# Swaps in a nanobody designed against pyridoxamine 5'-phosphate oxidase

The target is pyridoxamine 5'-phosphate oxidase from Actinomycetes.

Target sequence: MSATTSVELTKAERELLARPLHAILTVAPLPGRRPTPRPVWFEHQPDGSVEIITFARAGRVRRIREDPWAAVLVAAPPGEPEHWVSLEGPASIETDGVADVWRRIAGRYWDLGDPEKRATVEGFLEAEDPVRIVVRPAKVARGG

Starting nanobody, numbered sequentially along the chain: EVQLVESGGGLVQAGGSLRLSCVASGITLDEGFTAWYRQPPGNERDWVATILEDVAAYADSVKGRFTVSRDNAKNTLYLQMNSLEPEDTATYYCWDSFYDIWGQGTLVTVSS

A model of the two together, with the target as the first chain:
């Protein structure tokens, strides 16, 4: 089944997503549980997807595997005009190319010229096998 | 009121052990970056360890001797410090990256 996922974003929305703001990630809860939105680092890709790095043993990985959906909300910080965008759709767990994606995402939020920040980023790659959460937006909500 | 409070510091002889606690209120120490830093007397603050999703990364100087863990039910981050050396003497601070907040610190003194 071929599905055309068409999520049209304005220039202002793409610019908001390009900034190293925290995204609020929501995944489907386990049965009998409530959703638990959490702040995460992310990167919005040219193809419209959203990349988030997590670890294979994280509970959010199990939740996505059981119900492959996620929502990502990004909002302008206090002191700026109110502006937010929420992207939701199919989500998958992918294991290729993780180290490069992790380093790129971390470099958005931290100055990796700082040896301690760099050591932290590399340390996580040594500690566990990270995985990519790839969200492919099918629906956009927006405000401001 | 968002607050991080460290405890468990004290005087210990080289080779000894201590366990530090960082109790959070007003925020949840769950799946975000939370870290331990230390400031030796007369020196700048140095990174010790960071935890994300129960996975920890450590500075080389403490690998194998220090362990970070988190108890979500108590909203508490721990630092287990073993095989302490005099150069581990410092005020130890807890830090949350999302809110960019620090605790007040807890002093660890390791005597020879």
């Amino acid at each position: 089944m071929s599905a055309t996922t068409s999520v049209e974003l304005t220039k202002a929305e793409r610019e908001l997503l390009a900034r190293p703001l925290h995204a609020i990630l929501t995944v489907a809860p386990l049965p009998g549980r409530r959703p638990t939105p959490r702040p995460v680092w992310f990167e919005h890709q040219p193809d419209g997807s959203v990349e988030i790095i997590t670890f294979a043993r994280a509970g959010r990985v199990r939740r996505i595997r059981e119900d492959p959906w996620a929502a990502v909300l990004v909002a302008a910080p206090p002191g700026e005009p109110e502006h937010w965008v929420s992207l939701e759709g199919p989500a998958s767990i992918e294991t290729d190319g993780v180290a490069d994606v992790w380093r790129r995402i971390a470099g958005r939020y931290w100055d990796l010229g700082d040896p301690e920040k760099r050591a932290t980023v590399e340390g996580f790659l040594e500690a566990e096998d990270p995985v990519r959460i790839v969200v492919r937006p099918a629906k956009v909500a927006r405000g401001g | 009121e968002v607050q991080l409070v460290e405890s468990g510091g004290g005087l210990v002889q080289a080779g000894g052990s201590l366990r530090l606690s960082c109790v959070a209120s007003g925020i949840t120490l769950d799946e975000g970056f939370t870290a331990w830093y230390r400031q030796p007397p007369g020196n700048e603050r140095d990174w010790v360890a960071t935890i994300l999703e129960d996975v920890a990364a450590y500075a080389d100087s403490v690998k194998g001797r220090f362990t970070v863990s988190r108890d979500n039910a108590k909203n508490t981050l721990y630092l287990q410090m073993n095989s302490l050396e005099p150069e581990d003497t410092a005020t130890y601070y807890c830090w949350d990256s999302f809110y960019d907040i620090w605790g007040q610190g807890t002093l660890v003194t390791v005597s020879s």

All structures and binding outcomes here come from prediction, and none has been measured.

## Isoleucine 51 to leucine

What happens when the binder's isoleucine 51, in CDR2, becomes leucine?

The modelled interface deteriorates sharply, and the starting design remains the parent. Ile51 only grazes the target's Phe124, yet the leucine variant cannot be placed reliably on the target. So faint a contact does not explain the loss.

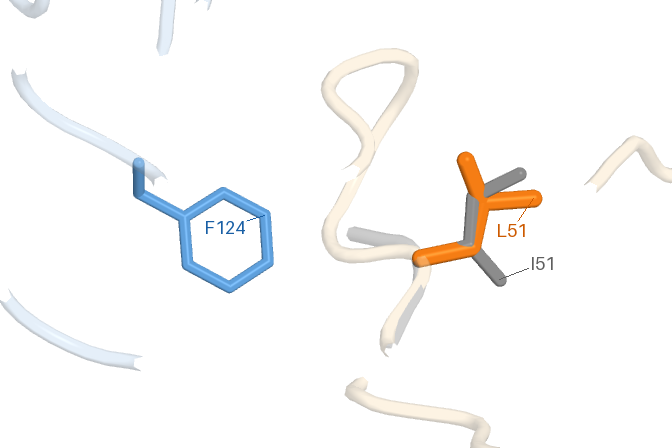
Isoleucine 51 to leucine, overlaid on the parent's pose, with the old side chain gray, the new one orange and the target's Phe124 blue. Dashes in these pictures mark polar contacts in a single prediction; the text counts only contacts that most of the models share.

## Leucine 52 to phenylalanine

How does the binder fare with leucine 52 to phenylalanine, also in CDR2?

The swap is predicted to be advantageous and is carried forward. Leu52 rests against the target's Phe55 and Phe124. Phe52 keeps both and reaches the target's Trp102, which the binder's Phe33 gives up. The larger ring probably fills this aromatic patch more fully.

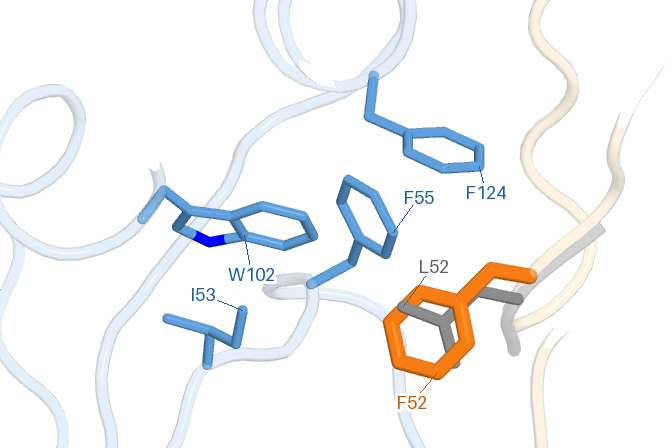
Leucine 52 to phenylalanine, among the target's Ile53, Phe55, Trp102 and Phe124.

## Glutamate 53 to asparagine

What follows from changing glutamate 53 to asparagine in CDR2?

This is predicted to be severely damaging, so the parent stays. The binder's Glu53 lies against the target's Thr54 and Phe55, hydrogen-bonds to Thr54 and the Phe55 backbone, and forms a salt bridge with Arg60. With asparagine, no dependable binding arrangement emerges. A shorter, neutral side chain probably cannot sustain that network.

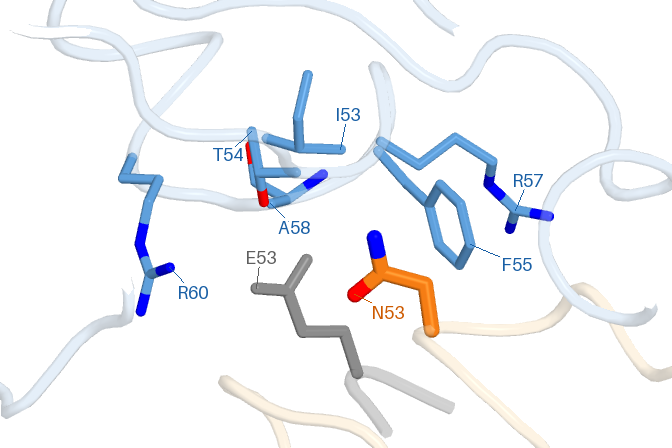
Glutamate 53 to asparagine, near the target's Thr54, Phe55, Arg57 and Arg60.

## Glutamate 53 to proline

And if the binder's glutamate 53 becomes proline?

The modelled interface deteriorates greatly, and the swap is dropped. The variant has no convincing placement. Proline's side chain offers neither a charge for the target's Arg60 nor a hydrogen-bond partner for its Thr54, and its ring may also distort the loop.

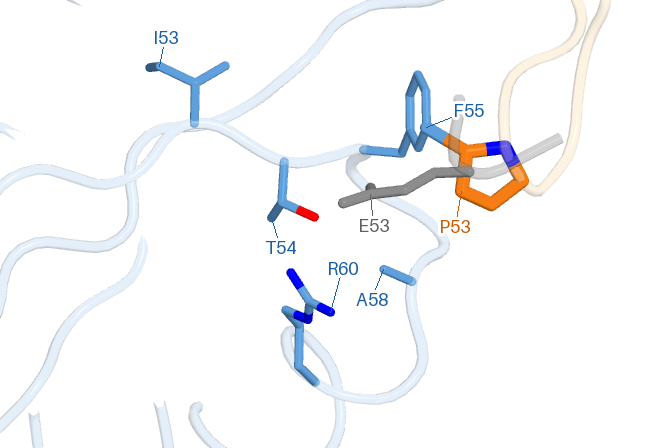
Glutamate 53 to proline, beside the target's Thr54, Phe55 and Arg60.

## Aspartate 100 to asparagine

What does aspartate 100 to asparagine do in the binder's CDR3?

The modelled interface improves, and Asn100 joins Phe52 in the parent. Neither the old nor the new residue holds a steady contact with the target. Nearby, however, the binder's Trp95 now leans on the target's Trp110, and the binder's Ser97 hydrogen-bonds to it. The benefit seems indirect, perhaps because the loop settles differently without the negative charge.

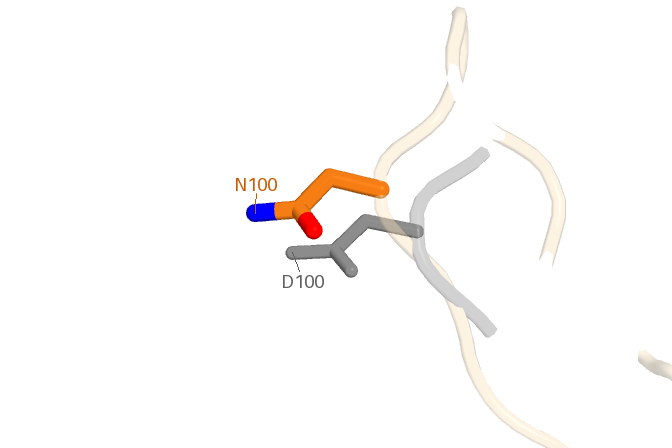
Aspartate 100 to asparagine, with no target residue close enough to be drawn.

## Valine 55 to tyrosine

How does the design respond to valine 55 to tyrosine in CDR2?

The swap is predicted to be highly damaging and is not kept. The binder's Val55 nestles against the target's Phe55, Phe124 and Glu128, whereas the tyrosine variant cannot be positioned with confidence. A space that suits valine may be too tight for a phenol ring.

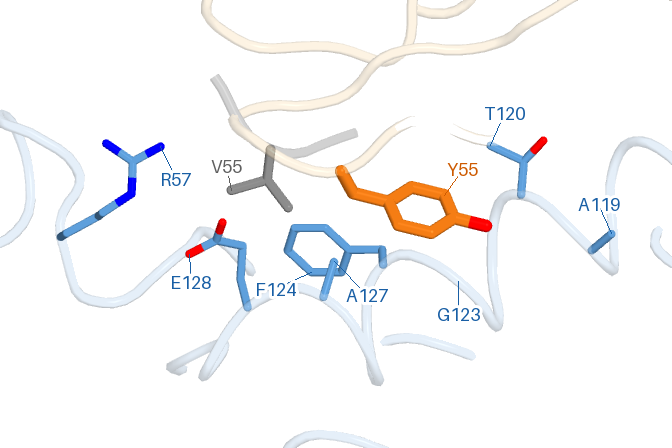
Valine 55 to tyrosine, with target residues including Arg57, Phe124 and Glu128.

## Phenylalanine 52 to threonine

What if the binder's phenylalanine 52 becomes threonine?

The modelled interface deteriorates steeply, so Phe52 stays. Its ring touches the target's Phe55, Trp102 and Phe124, and with threonine no reliable complex is predicted. A small, polar side chain presumably leaves this hydrophobic patch poorly filled.

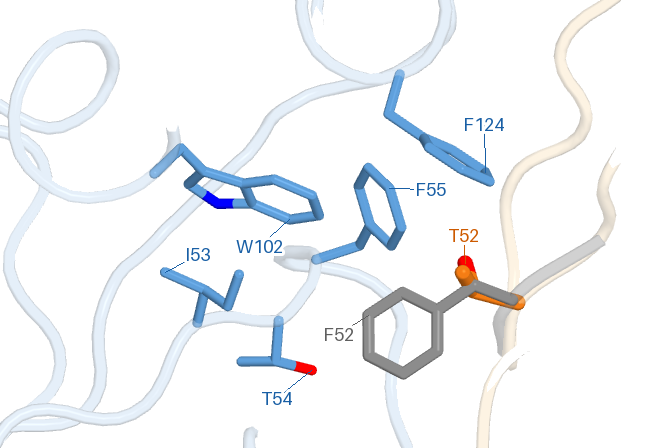
Phenylalanine 52 to threonine, overlaid on the parent's pose by the target's Phe55, Trp102 and Phe124.

## Phenylalanine 52 to leucine and phenylalanine 98 to leucine

What comes of pairing phenylalanine 52 to leucine in CDR2 with phenylalanine 98 to leucine in CDR3?

The pair is predicted to be damaging, and the parent stands. Leu52 keeps the target's Phe55 and Phe124 but loses Trp102, while Leu98 lacks the contacts that Phe98 makes with the target's His22 and Pro39. Among other shifts, the salt bridge from the binder's Glu31 to the target's Arg60 disappears. The earlier step from leucine to phenylalanine suggests that position 52 accounts for some of the loss, but the share of position 98 is unknown.

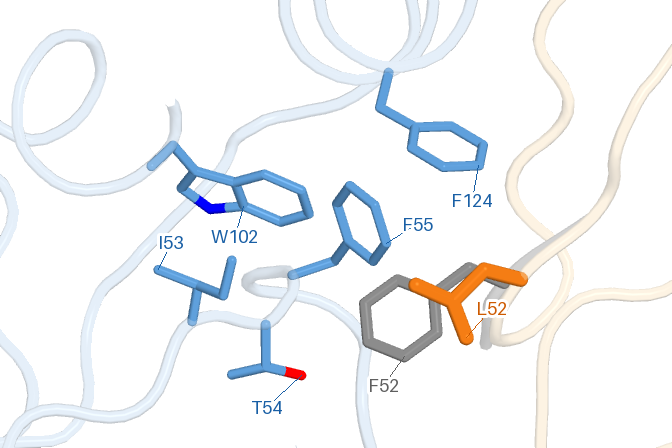
Phenylalanine 52 to leucine, facing the target's Phe55, Trp102 and Phe124.

## Glycine 32 to phenylalanine and threonine 34 to methionine

How do glycine 32 to phenylalanine and threonine 34 to methionine act together in CDR1?

With both, the modelled interface improves, and this variant becomes the parent. Gly32 has no lasting target contact, but Phe32 lies across the target's His22, Pro39, Val40 and Trp41. Position 34 makes no steady contact before or after.

Elsewhere, the binder's Asp54 gains a salt bridge to the target's Arg57. The binder's Tyr37 moves its hydrogen bond from the target's Lys117 to Glu116, which loses both a backbone hydrogen bond from the binder's Trp47 and the nearby like charge of the binder's Asp46. The added ring is a plausible source of the gain, though this step cannot separate the swaps.

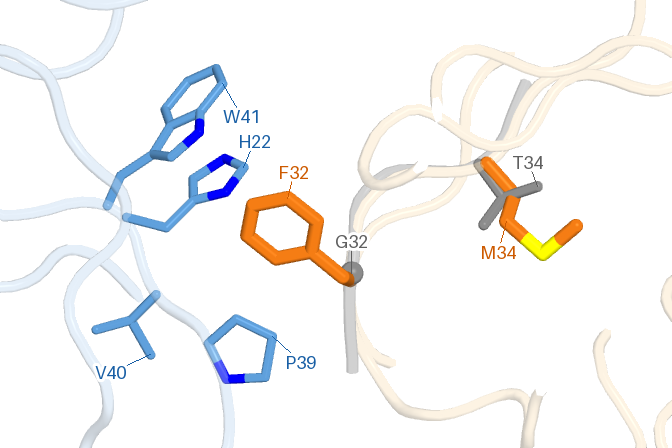
Glycine 32 to phenylalanine and threonine 34 to methionine, with the target's His22, Pro39, Val40 and Trp41.

## Glutamate 53 to glycine

What is the effect of glutamate 53 to glycine in CDR2?

It is predicted to be very damaging and is discarded. Gly53 holds no steady contact, so the hydrogen bonds to the target's Thr54 and Phe55 and the salt bridge to its Arg60 are gone. The binder's Asp30 also slips off the target's Arg38. Losing the carboxylate is the likeliest cause.

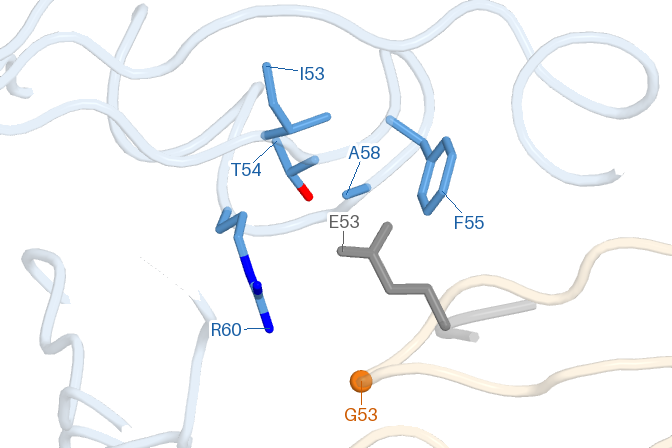
Glutamate 53 to glycine, next to the target's Thr54, Phe55 and Arg60.

## Phenylalanine 32 to isoleucine

Where does phenylalanine 32 to isoleucine leave the binder?

The modelled interface deteriorates, and Phe32 is retained. Ile32 touches the same target residues, His22, Pro39, Val40 and Trp41, so its contacts do not explain the result. The salt bridge between the binder's Asp54 and the target's Arg57 is lost, and isoleucine's branch close to the backbone may fit less comfortably.

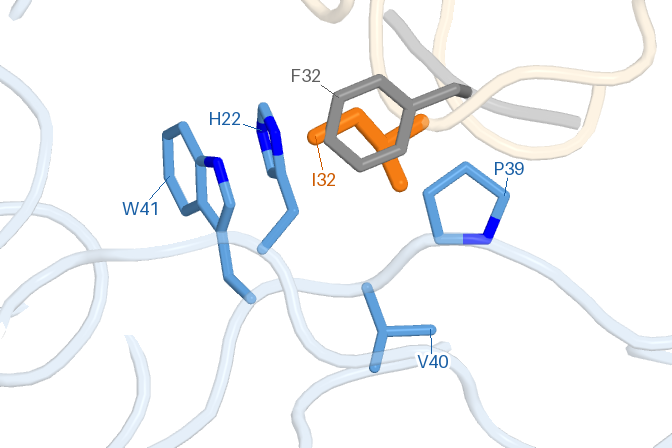
Phenylalanine 32 to isoleucine, alongside the target's His22, Pro39, Val40 and Trp41.

## Aspartate 30 to valine

What about aspartate 30 to valine in CDR1?

The swap is predicted to be tolerated, with no clear gain, so the parent keeps Asp30. Aspartate sits against the target's Arg38, and valine touches both Arg38 and Pro39. Negative charge therefore seems dispensable here. The binder's Asp54 loses its salt bridge to the target's Arg57 without evident net cost.

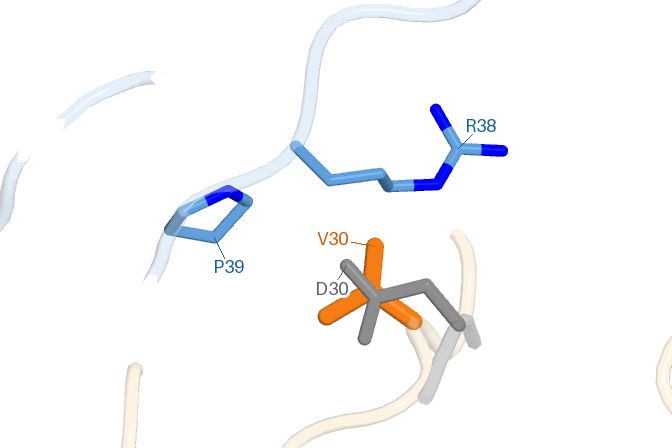
Aspartate 30 to valine, by the target's Arg38 and Pro39.

## Phenylalanine 32 to leucine

How does the binder take phenylalanine 32 to leucine?

The modelled interface holds about level, and the parent is unchanged. Of the ring's target partners, Leu32 keeps only Pro39, and the bridge from the binder's Asp54 to the target's Arg57 again goes. Isoleucine keeps more contacts yet fares worse, which suggests that side-chain shape matters more here than either that bridge or the breadth of contact.

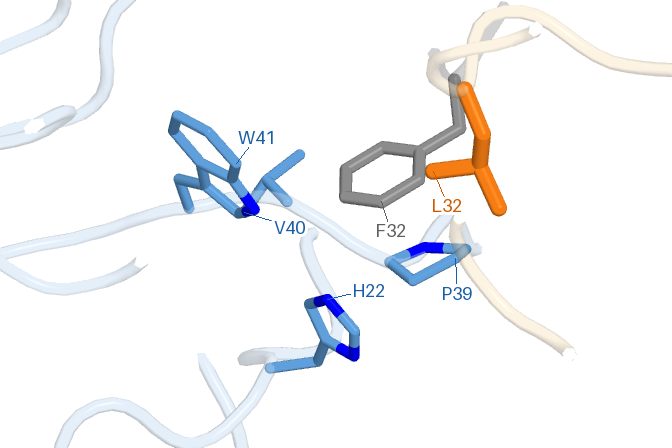
Phenylalanine 32 to leucine, near the target's His22, Pro39, Val40 and Trp41.

## Phenylalanine 33 to tryptophan

What results from phenylalanine 33 to tryptophan in CDR1?

This swap is predicted to be strongly damaging and is left behind. Trp33 meets the target's Trp41, Trp110 and Phe124, just as Phe33 does, so those contacts give no explanation. The binder's Glu53 no longer nestles against the target's Phe55, hinting that the bulkier ring may shift the binder.

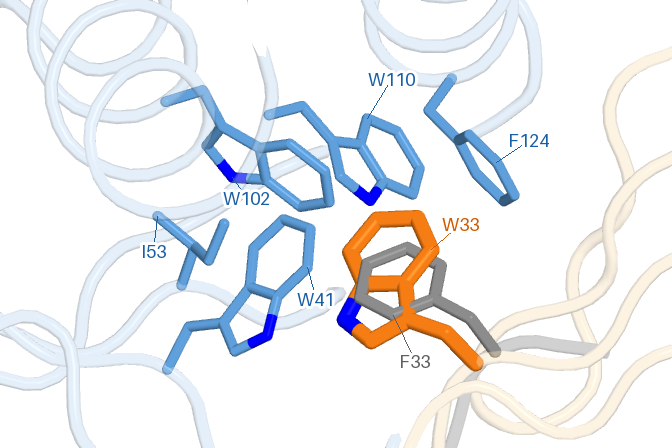
Phenylalanine 33 to tryptophan, amid the target's Trp41, Trp102, Trp110 and Phe124.

## Glutamate 53 to asparagine in the current parent

What does glutamate 53 to asparagine do now that the binder carries Phe32, Met34 and Asn100?

The modelled interface deteriorates heavily, and Glu53 stays. In place of glutamate's hydrogen bonds and salt bridge, Asn53 merely brushes the target's Thr54, Phe55, Ala58 and Arg60. The binder's Phe52 also loses the target's Trp102. The gains elsewhere apparently cannot replace this polar anchor.

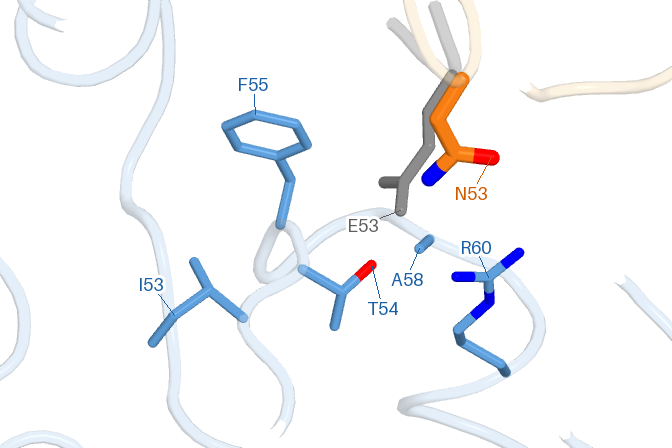
Glutamate 53 to asparagine, with the target's Thr54, Phe55, Ala58 and Arg60.

## Phenylalanine 32 to methionine and threonine 50 to asparagine

What happens when phenylalanine 32 to methionine in CDR1 accompanies threonine 50 to asparagine in CDR2?

Together they are predicted to be severely damaging, and neither is kept. In the parent, Phe32 covers the patch around the target's Pro39, and Thr50 touches the target's Thr120 and Phe124. The variant has no trustworthy placement. Methionine's flexibility or asparagine's greater polarity could be responsible, but their effects cannot be told apart.

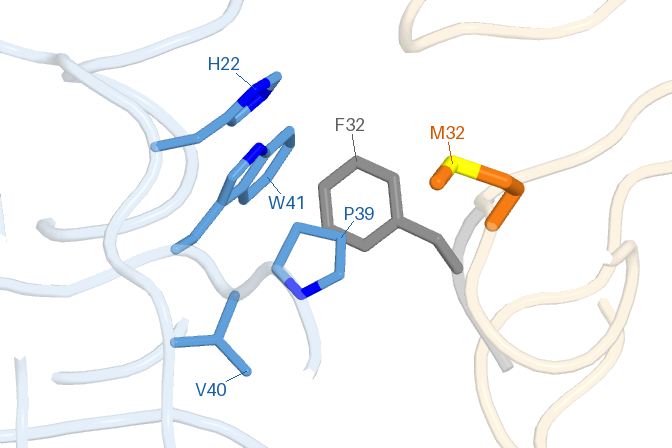
Phenylalanine 32 to methionine, overlaid on the parent's pose beside the target's His22, Pro39, Val40 and Trp41.

## Phenylalanine 33 to lysine

And if the binder's phenylalanine 33 becomes lysine?

The modelled interface deteriorates drastically, leaving the parent in place. Phe33 sits among the target's Trp41, Trp110 and Phe124, while the lysine variant finds no reliable fit. Burying a positive charge among these rings is probably costly.

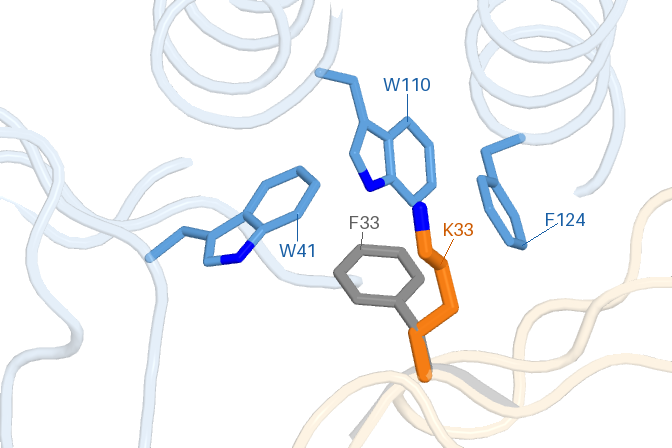
Phenylalanine 33 to lysine, overlaid on the parent's pose with the target's Trp41, Trp110 and Phe124.

## Phenylalanine 33 to leucine and glutamate 53 to aspartate

How does the binder fare with both phenylalanine 33 to leucine and glutamate 53 to aspartate?

The combination is predicted to be highly damaging and is not adopted. Leu33 still meets the target's Trp41, Trp110 and Phe124. Asp53 keeps the hydrogen bond to the target's Thr54 and the salt bridge to Arg60, but loses the bond to the Phe55 backbone and the snug fit against Thr54. Aspartate's shorter reach or leucine's smaller surface may matter, though neither swap is tested alone.

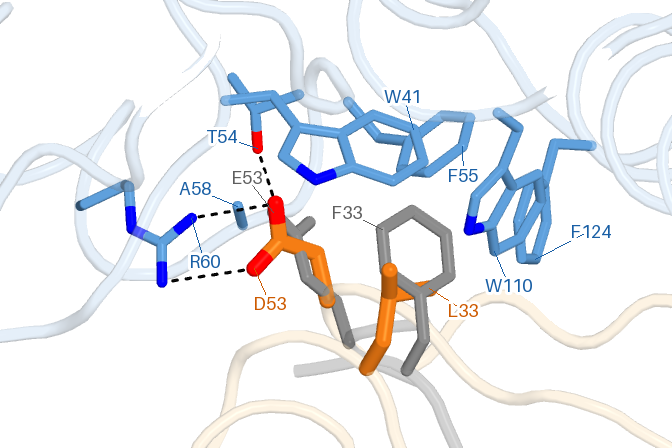
Glutamate 53 to aspartate and phenylalanine 33 to leucine, with target residues including Trp41, Thr54, Phe55, Arg60 and Phe124.

## The resulting design

The best design overall carries glycine 32 to phenylalanine, threonine 34 to methionine, leucine 52 to phenylalanine and aspartate 100 to asparagine. Its modelled interface improves greatly on the start and is predicted with confidence.

Final sequence: EVQLVESGGGLVQAGGSLRLSCVASGITLDEFFMAWYRQPPGNERDWVATIFEDVAAYADSVKGRFTVSRDNAKNTLYLQMNSLEPEDTATYYCWDSFYNIWGQGTLVTVSS

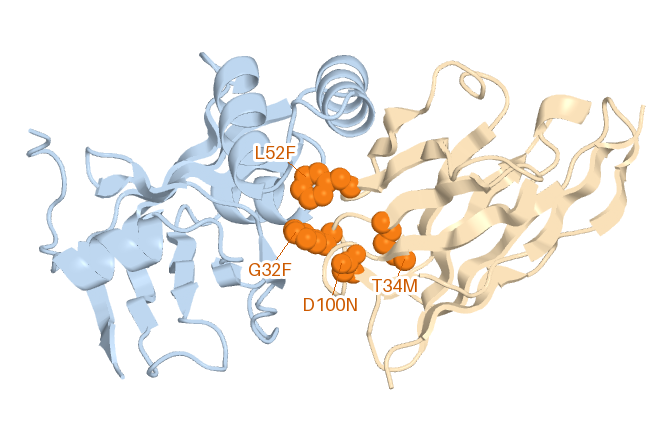
The whole final complex, with the target pale blue, the binder pale orange and the side chains that differ from the start as orange spheres.

## What does this target want from a binder?

The predictions favor an aromatic core beside a precise polar anchor. The binder's Phe33 faces the target's Trp41, Trp110 and Phe124, and its Phe52 faces the target's Phe55, Trp102 and Phe124. The anchor is glutamate at binder position 53, whose length and charge appear to suit the target's Thr54, Phe55 backbone and Arg60.

Around that core, they favor phenylalanine or leucine at binder position 32, tested alongside Met34, as well as compact valine at 55 and neutral asparagine at 100. Position 30 accepts aspartate or valine. The binder's Thr50 and Phe98 are reasonable to keep, although each is changed only as part of a pair.

In the binder, the predictions argue against asparagine, proline or glycine at 53, tryptophan or lysine at 33, threonine at 52, tyrosine at 55 and isoleucine at 32. They also disfavor leucine at 51, where a seemingly mild swap of a residue with little target contact carries a large predicted cost.